# Designing a Nanobody Against 3-Hydroxybutyryl-CoA Dehydratase

The target is 3-hydroxybutyryl-CoA dehydratase from Pseudomonadota.

Target sequence: MDGSGRHYDEVRLGDAFRRSLTVTDTHLVVGAGLIGDFNPHHVDDAYAAGTRFGTRVLHGVMTSAIMGGAVGMIFHGTAVAYLEHATRFVAPVRAGDTLTTTWTVVGRTDKPKHGGGIVAMRATAVNQRGETVAEGDGKMLVRASAAWIAAHARGGGAPAKRTPRKKPPARRK

Starting nanobody, numbered sequentially along the chain: QVQLVESGGGLVQVGGSLRLSCVVSGSDFSIALLGWYRQAPGKRREMVADIDRGDSTLYAGSVKGRFTISRDNAKKTSYLQMNNVKPEDTGVYYCRLLARKFYWGQGTQVTVSS

Here is the predicted structure of the unmutated complex.
Amino acid sequence: MDGSGRHYDEVRLGDAFRRSLTVTDTHLVVGAGLIGDFNPHHVDDAYAAGTRFGTRVLHGVMTSAIMGGAVGMIFHGTAVAYLEHATRFVAPVRAGDTLTTTWTVVGRTDKPKHGGGIVAMRATAVNQRGETVAEGDGKMLVRASAAWIAAHARGGGAPAKRTPRKKPPARRK
Amino acid sequence: QVQLVESGGGLVQVGGSLRLSCVVSGSDFSIALLGWYRQAPGKRREMVADIDRGDSTLYAGSVKGRFTISRDNAKKTSYLQMNNVKPEDTGVYYCRLLARKFYWGQGTQVTVSS
Repeated sequence: MDGSGRHYDEVRLGDAFRRSLTVTDTHLVVGAGLIGDFNPHHVDDAYAAGTRFGTRVLHGVMTSAIMGGAVGMIFHGTAVAYLEHATRFVAPVRAGDTLTTTWTVVGRTDKPKHGGGIVAMRATAVNQRGETVAEGDGKMLVRASAAWIAAHARGGGAPAKRTPRKKPPARRK
Repeated sequence: QVQLVESGGGLVQVGGSLRLSCVVSGSDFSIALLGWYRQAPGKRREMVADIDRGDSTLYAGSVKGRFTISRDNAKKTSYLQMNNVKPEDTGVYYCRLLARKFYWGQGTQVTVSS
């Protein structure tokens, strides 16, 4: 069965990938238990009603995890290693919010000796009202296609009489 | 070096239409993620729409079906067509470009009156 993920040479600067997910009460409850963070603004409706949020809110790191899940699926079967994941939390997330994460390719660094390259990406997560709730950065080492690997095998320290290399063809999916 | 200049804002009656333009000077327009954001007084800036290099779009629920984002790579211009405007559409509209980093315009005021 072919993987559905993008190879390194199949993404371009500026490509955007979007995923939506509705946060539910289950995310809040399971998140508290999974993380071990039972601060009352996450778990106590009576307490949370008196806060500036007015209701229980999702843990920021659970928002971060939701965003990270989307990156893994972009590179399903081609992800070699997720190298960096950073999240800045901008606004609260509540049960019932639908978060749409847009990951955009902002950099590519060839790593032919690793059979691919590093894809640098930047994310914005917005809710159903268009409010930004989080921003993020990520870097993934991604396997390239066999053709790209073969084309770049001679690039890393060959003698001065190298044959000219051809740029790999752009690809779309 | 990258500059974003919005135009086309102004006063518009409820139910009316307005077209915002954002002219970009710089080298990365054709590959950029282009966006429009807005900010009403006392509120956070919110996403209205964005469009990637392949014309894939995302709209805020509050504007879906009424607003259309588009891009003209030859003119290095992003457009926001605003139809059937409502009072809640009042605010300062900002063009945004994401290439290697975020760039923002200065904003253009849209005021919806009854």

All structures and binding outcomes here are computed predictions, and none comes from an assay.

## Trial 1: I31P

The binder's Ile31, in CDR1, rests against the target's Leu13. With I31P applied, predicted binding is about the same, so the starting design remains the parent sequence, the best so far.

Proline keeps the Leu13 contact, suggesting that a compact nonpolar side chain suffices. Elsewhere, the binder's Asp52 gains a hydrogen bond to target Ala16 and its Arg100 gains one to target Arg122, while its Phe102 loses contact with Arg122.

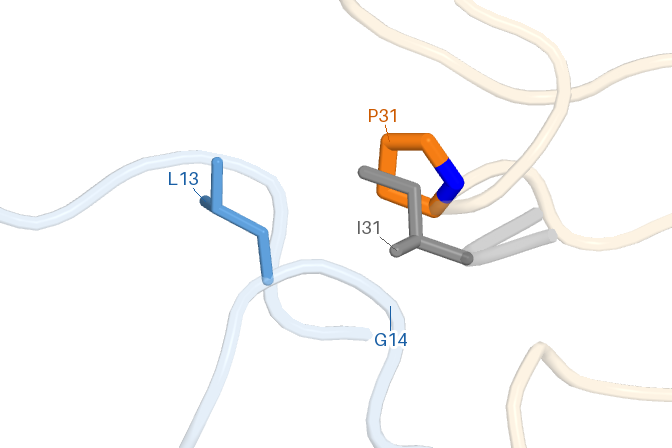
The I31P mutation beside target Leu13 and Gly14, with the old side chain gray, the new one orange and target residues blue. Throughout, dashed lines are the polar contacts of just the one model drawn; a bond that most other predictions lack is treated as absent in the text.

## Trial 2: S56A

The binder's Ser56, in CDR2, hydrogen-bonds through its backbone to target Arg18. The S56A variant is predicted to bind more loosely than the parent sequence and is dropped.

It has no reliably modelled pose. Alanine has the same backbone groups, so the loss may come from the missing hydroxyl, a polar group suited to the surroundings of an arginine.

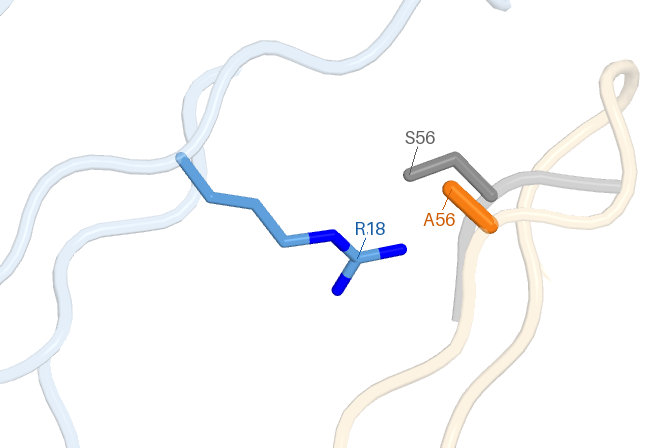
The S56A mutation with target Arg18.

## Trial 3: D50Y

The binder's Asp50, in CDR2, forms a salt bridge with target Arg18. Computation marks D50Y as probably a far worse binder, and Asp50 stays.

No convincing complex emerges. Tyrosine removes the negative charge and adds a bulky ring, and either change could disrupt the fit around Arg18.

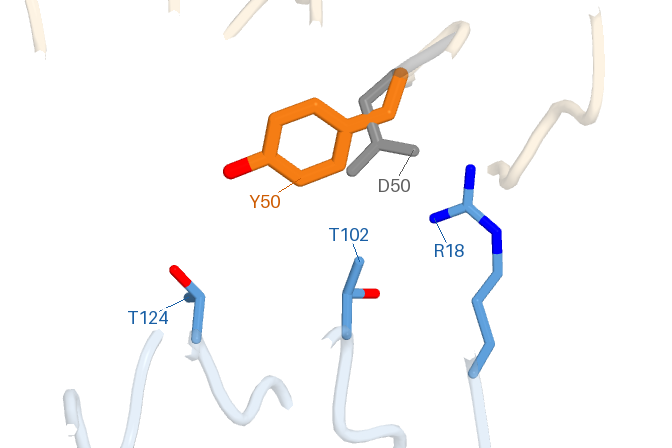
The D50Y variant laid onto the parent's pose, with target Arg18, Thr102 and Thr124.

## Trial 4: L98F

The binder's Leu98, in CDR3, lies against the target's strand residues Thr104 and Val106. The predicted verdict on L98F is strongly destabilizing for binding, so it is discarded.

The variant cannot be placed with confidence. Phenylalanine is still hydrophobic, but its rigid ring may be too large for the space that leucine fills.

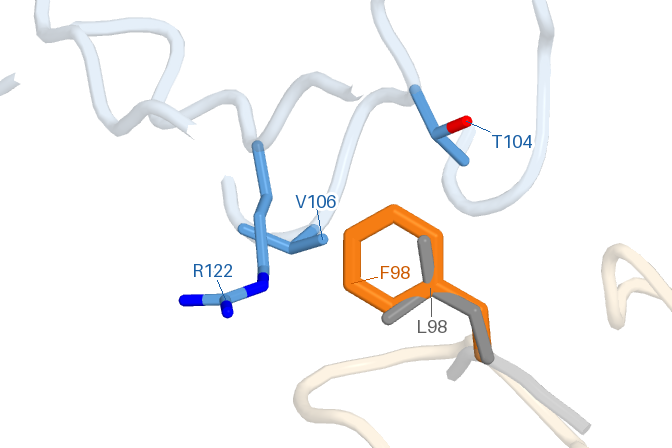
The L98F mutation with target Thr104, Val106 and Arg122.

## Trial 5: S56D

This trial returns to the binder's Ser56 and its backbone hydrogen bond to target Arg18. With S56D applied, binding is expected to hold about steady, and the parent sequence is unchanged.

Aspartate keeps that bond and adds a salt bridge to Arg18. The extra charge may gain little because the binder's Asp50 already pairs with this arginine. Together with S56A, this suggests that a small polar side chain is enough.

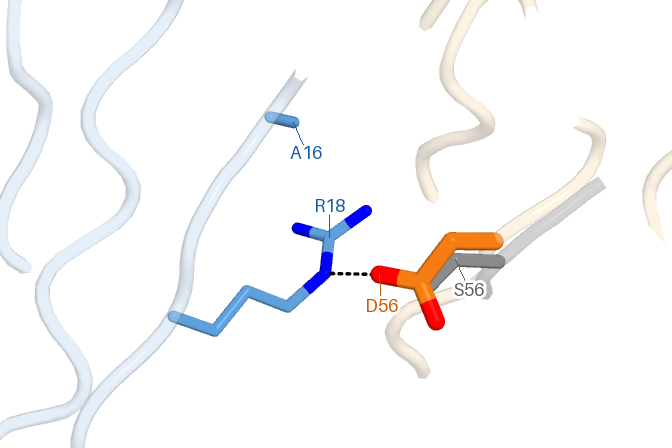
The S56D mutation with target Ala16 and Arg18.

## Trial 6: R53W

The binder's Arg53, in CDR2, touches target Arg12 and Gly14 and hydrogen-bonds to the backbone of Leu13, although its charge sits near that of Arg12. R53W gives a far looser predicted binder and is set aside.

Its position on the target is uncertain. Tryptophan removes the like-charge pairing, but probably cannot reproduce arginine's flexible reach and hydrogen bonding.

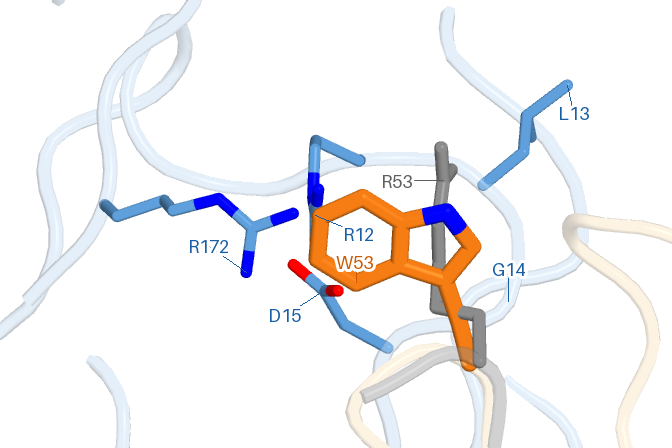
The R53W variant laid onto the parent's pose, with target Arg12, Leu13, Gly14 and Asp15.

## Trial 7: L98N

The binder's Leu98, which contacts target Thr104 and Val106, now becomes asparagine. L98N is likely a much worse binder by prediction, and leucine is retained.

No dependable pose is found. An amide is probably a poor partner for this largely nonpolar patch. With L98F, the result suggests that both shape and hydrophobicity matter.

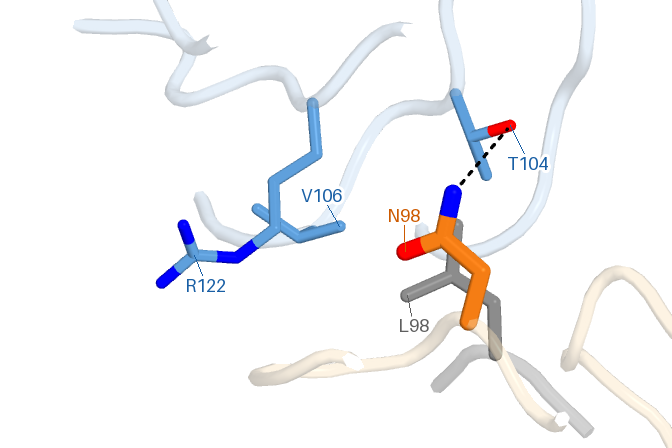
The L98N mutation with target Thr104, Val106 and Arg122.

## Trial 8: R100G

The binder's Arg100, in CDR3, only grazes target Leu13, Val106, Gly107 and Arg122. The R100G mutation is computed to stabilize binding, and this variant becomes the parent sequence.

Gly100 makes a backbone hydrogen bond to Arg122. The binder's Asp52 also gains a hydrogen bond to the backbone of target Ala16, and its Arg96 gains one to target Thr124. Removing a long, little-used positive side chain near Arg122 plausibly lets the loop settle against the target.

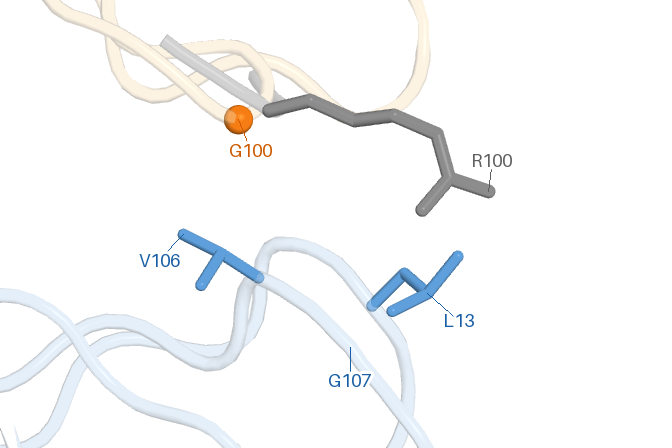
The R100G mutation with target Leu13, Val106 and Gly107.

## Trial 9: D52N

The binder's Asp52, in CDR2, sits against target Ala16 and hydrogen-bonds to its backbone. With D52N applied, predicted binding falls sharply, so aspartate stays.

The modelled pose is unreliable. Asparagine is nearly the same size, which points to chemistry: a carboxylate may accept the backbone hydrogen bond better than a neutral amide does.

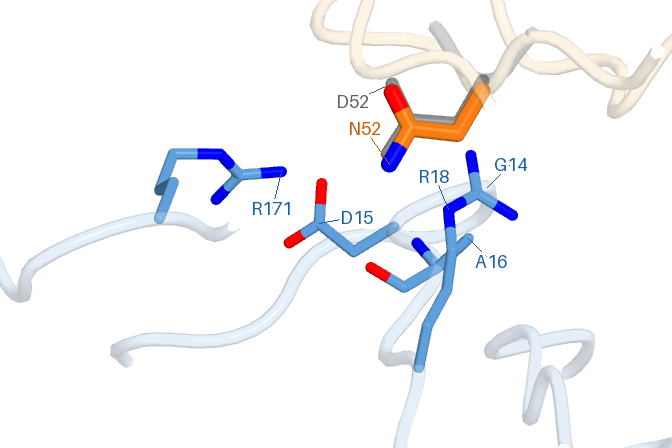
The D52N variant laid onto the parent's pose, with target Gly14, Asp15, Ala16 and Arg18.

## Trial 10: I31V

The binder's Ile31 still contacts target Leu13, and I31V shortens it by one carbon. The resulting nanobody is predicted to bind more tightly and becomes the parent sequence, carrying R100G and I31V.

Valine touches the same Leu13, so the contacts do not explain the gain. The smaller branched side chain may simply fit more comfortably.

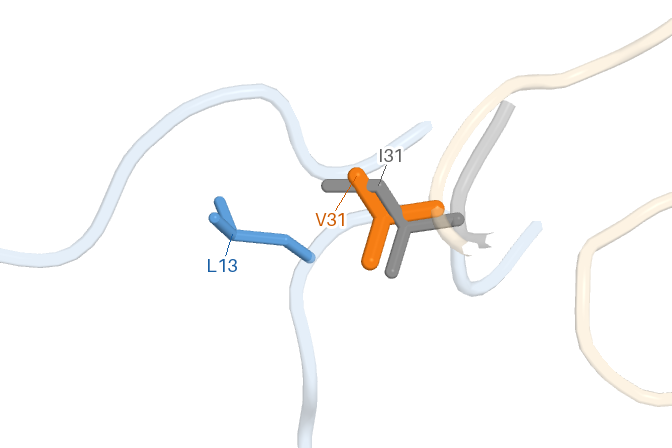
The I31V mutation with target Leu13.

## Trial 11: K101Q

The binder's Lys101, in CDR3, makes only glancing contact with target Arg122. K101Q is computed to be a roughly neutral change and is not carried forward.

Glutamine is just as peripheral, which probably explains why removing this positive charge matters so little.

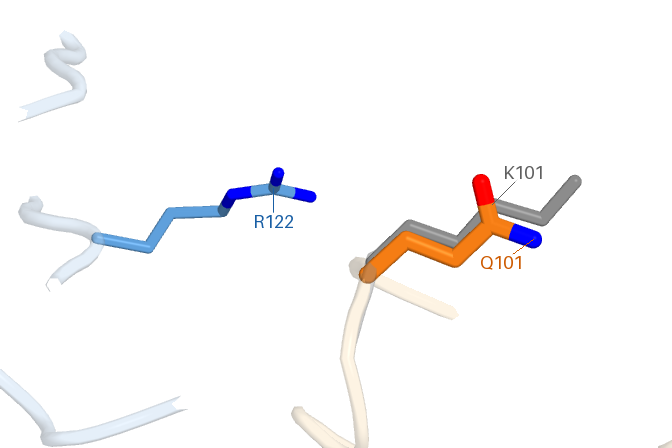
The K101Q mutation with target Arg122.

## Trial 12: L58R

The binder's Leu58, in CDR2, leans on target Arg18 and Thr100. The prediction for L58R is a severe destabilization of binding, and the parent sequence stands.

The variant finds no well-defined pose. It trades a nonpolar contact for a positive charge beside Arg18, so repulsion is a likely cause.

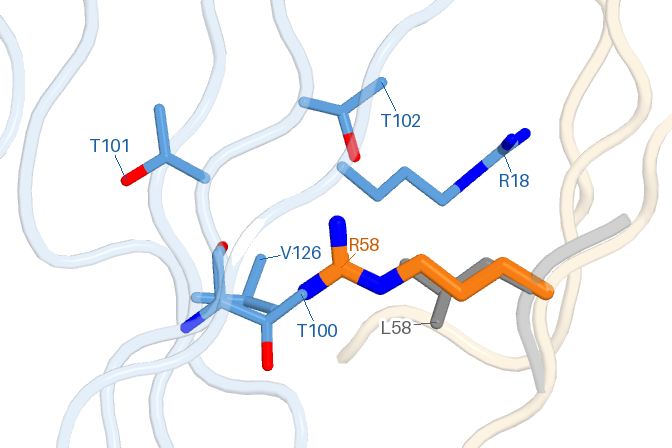
The L58R variant laid onto the parent's pose, with target Arg18, Thr100, Thr102 and Val126.

## Trial 13: V31L

The binder's Val31 lies against target Leu13. With V31L applied, modelled binding is greatly reduced, and valine is kept.

Leucine retains the Leu13 contact and adds a backbone-to-backbone hydrogen bond with target Gly14, while the binder's Asp52 is no longer close to the like charge of target Asp15. These changes look favorable and do not explain the loss. Across the residues tried here, compactness may matter, with leucine's bulk extending too far from the backbone.

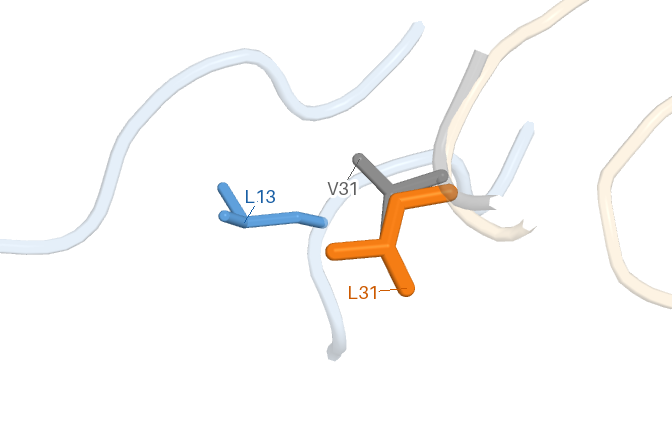
The V31L mutation with target Leu13.

## Trial 14: L33I

The binder's Leu33, in CDR1, lightly brushes target Ala16, Arg18, Thr102 and Thr104. The L33I variant is expected to bind far more loosely than the parent sequence and is dropped.

No trustworthy pose is obtained, and such light contacts hardly account for that. Leucine's particular shape may support the neighboring binder loops in a way that isoleucine's cannot.

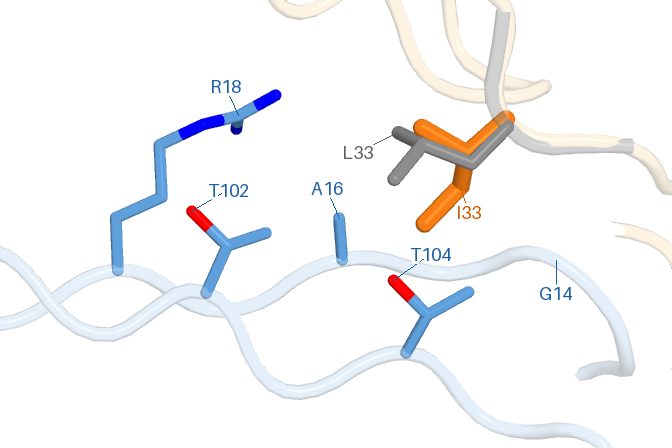
The L33I variant laid onto the parent's pose, with target Ala16, Arg18, Thr102 and Thr104.

## Trial 15: L58F

The binder's Leu58, against target Arg18 and Thr100, now becomes phenylalanine. The prediction marks L58F as probably a better binder, and it joins R100G and I31V in the parent sequence.

The ring keeps both contacts. The binder's Val31 and Arg53 each gain a backbone-to-backbone hydrogen bond with target Gly14, and Arg53 now touches target Asp15. An aromatic face may pair well with Arg18 through a cation–π interaction, whereas the arginine of trial 12 would repel it.

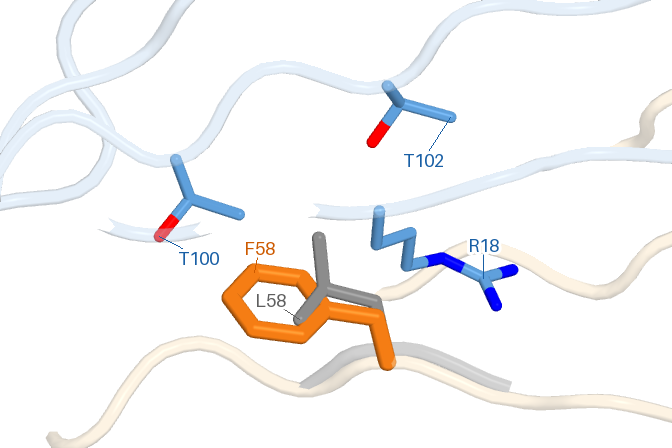
The L58F mutation with target Arg18, Thr100 and Thr102.

## Trial 16: L33Q

In the current parent sequence, Leu33 rests on target Thr104. L33Q is predicted to be strongly destabilizing for binding and is not adopted.

Glutamine only skims target Ala16, Arg18, Thr102 and Thr104. The binder's Val31 loses its hydrogen bond to target Gly14, its Arg44 leaves target Glu131, and its Asp52 moves away from target Asp15. With L33I, this suggests that the interface depends on both leucine's shape and its nonpolar character.

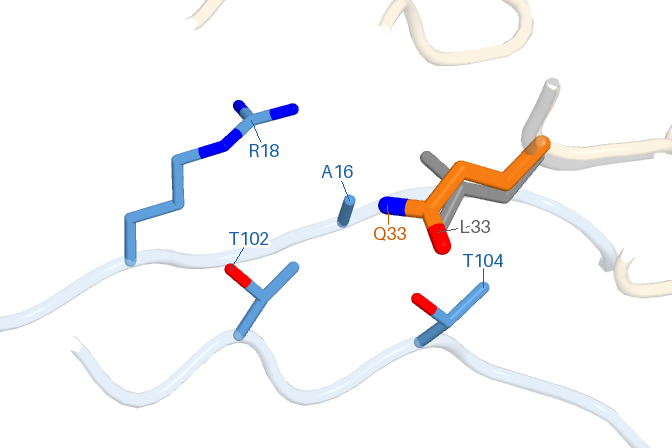
The L33Q mutation with target Ala16, Arg18, Thr102 and Thr104.

## Trial 17: T57A

The binder's Thr57, in CDR2, has only marginal contact with target Arg18. With T57A applied, predicted binding is essentially maintained, and the parent sequence stays as it is.

Alanine is equally marginal, so this side chain probably contributes little.

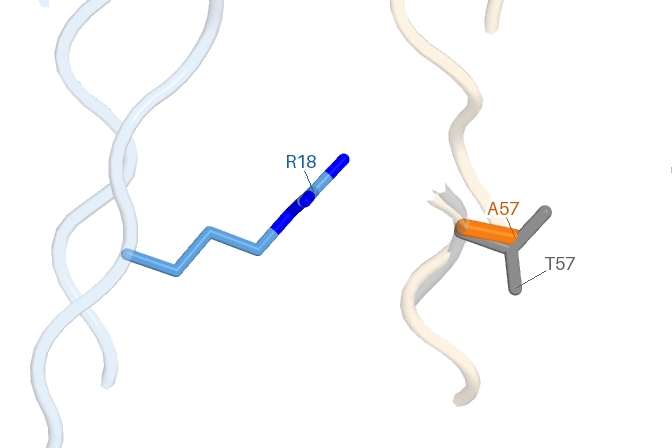
The T57A mutation with target Arg18.

## The best design

The best design is the variant from trial 15, carrying I31V, L58F and R100G. It is predicted to bind far better than the starting nanobody, with a confidently modelled interface.

Final sequence: QVQLVESGGGLVQVGGSLRLSCVVSGSDFSVALLGWYRQAPGKRREMVADIDRGDSTFYAGSVKGRFTISRDNAKKTSYLQMNNVKPEDTGVYYCRLLAGKFYWGQGTQVTVSS

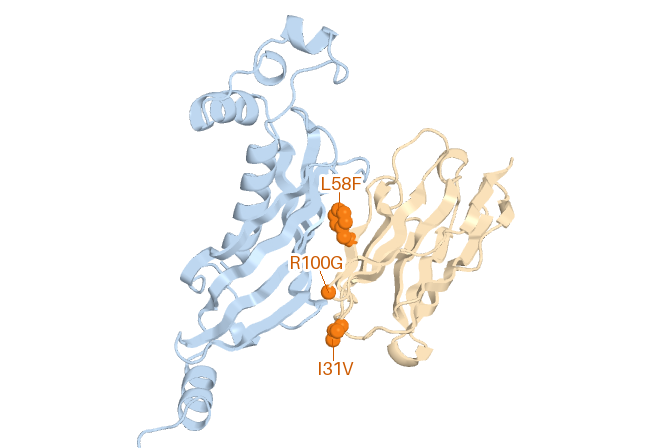
The final complex, with the target pale blue, the binder pale orange and the side chains that differ from the start shown as orange spheres.

## What this target wants

Around target Arg18, the predictions favor a binder with aspartate at 50, a small polar residue at 56 and an aromatic ring at 58. Along target Arg12 to Ala16, they favor compact Val31, hydrogen-bonding Arg53 and the carboxylate of Asp52.

Against target Thr104 and Val106, they favor the binder's leucines at 33 and 98, and beside target Arg122, glycine at 100. The binder's framework residues Arg44, Glu46 and Met47 also contact the target around Val126, Gly130 and Glu131, but are untested. Binder positions 57 and 101 appear tolerant.

The predictions argue against a positive charge at binder position 58, bulky rings at 50, 53 or 98, polar replacements for Leu33 or Leu98, and alanine at 56. Even conservative swaps such as D52N, L33I and V31L carry large predicted costs, so exact shape and charge appear to matter on this surface.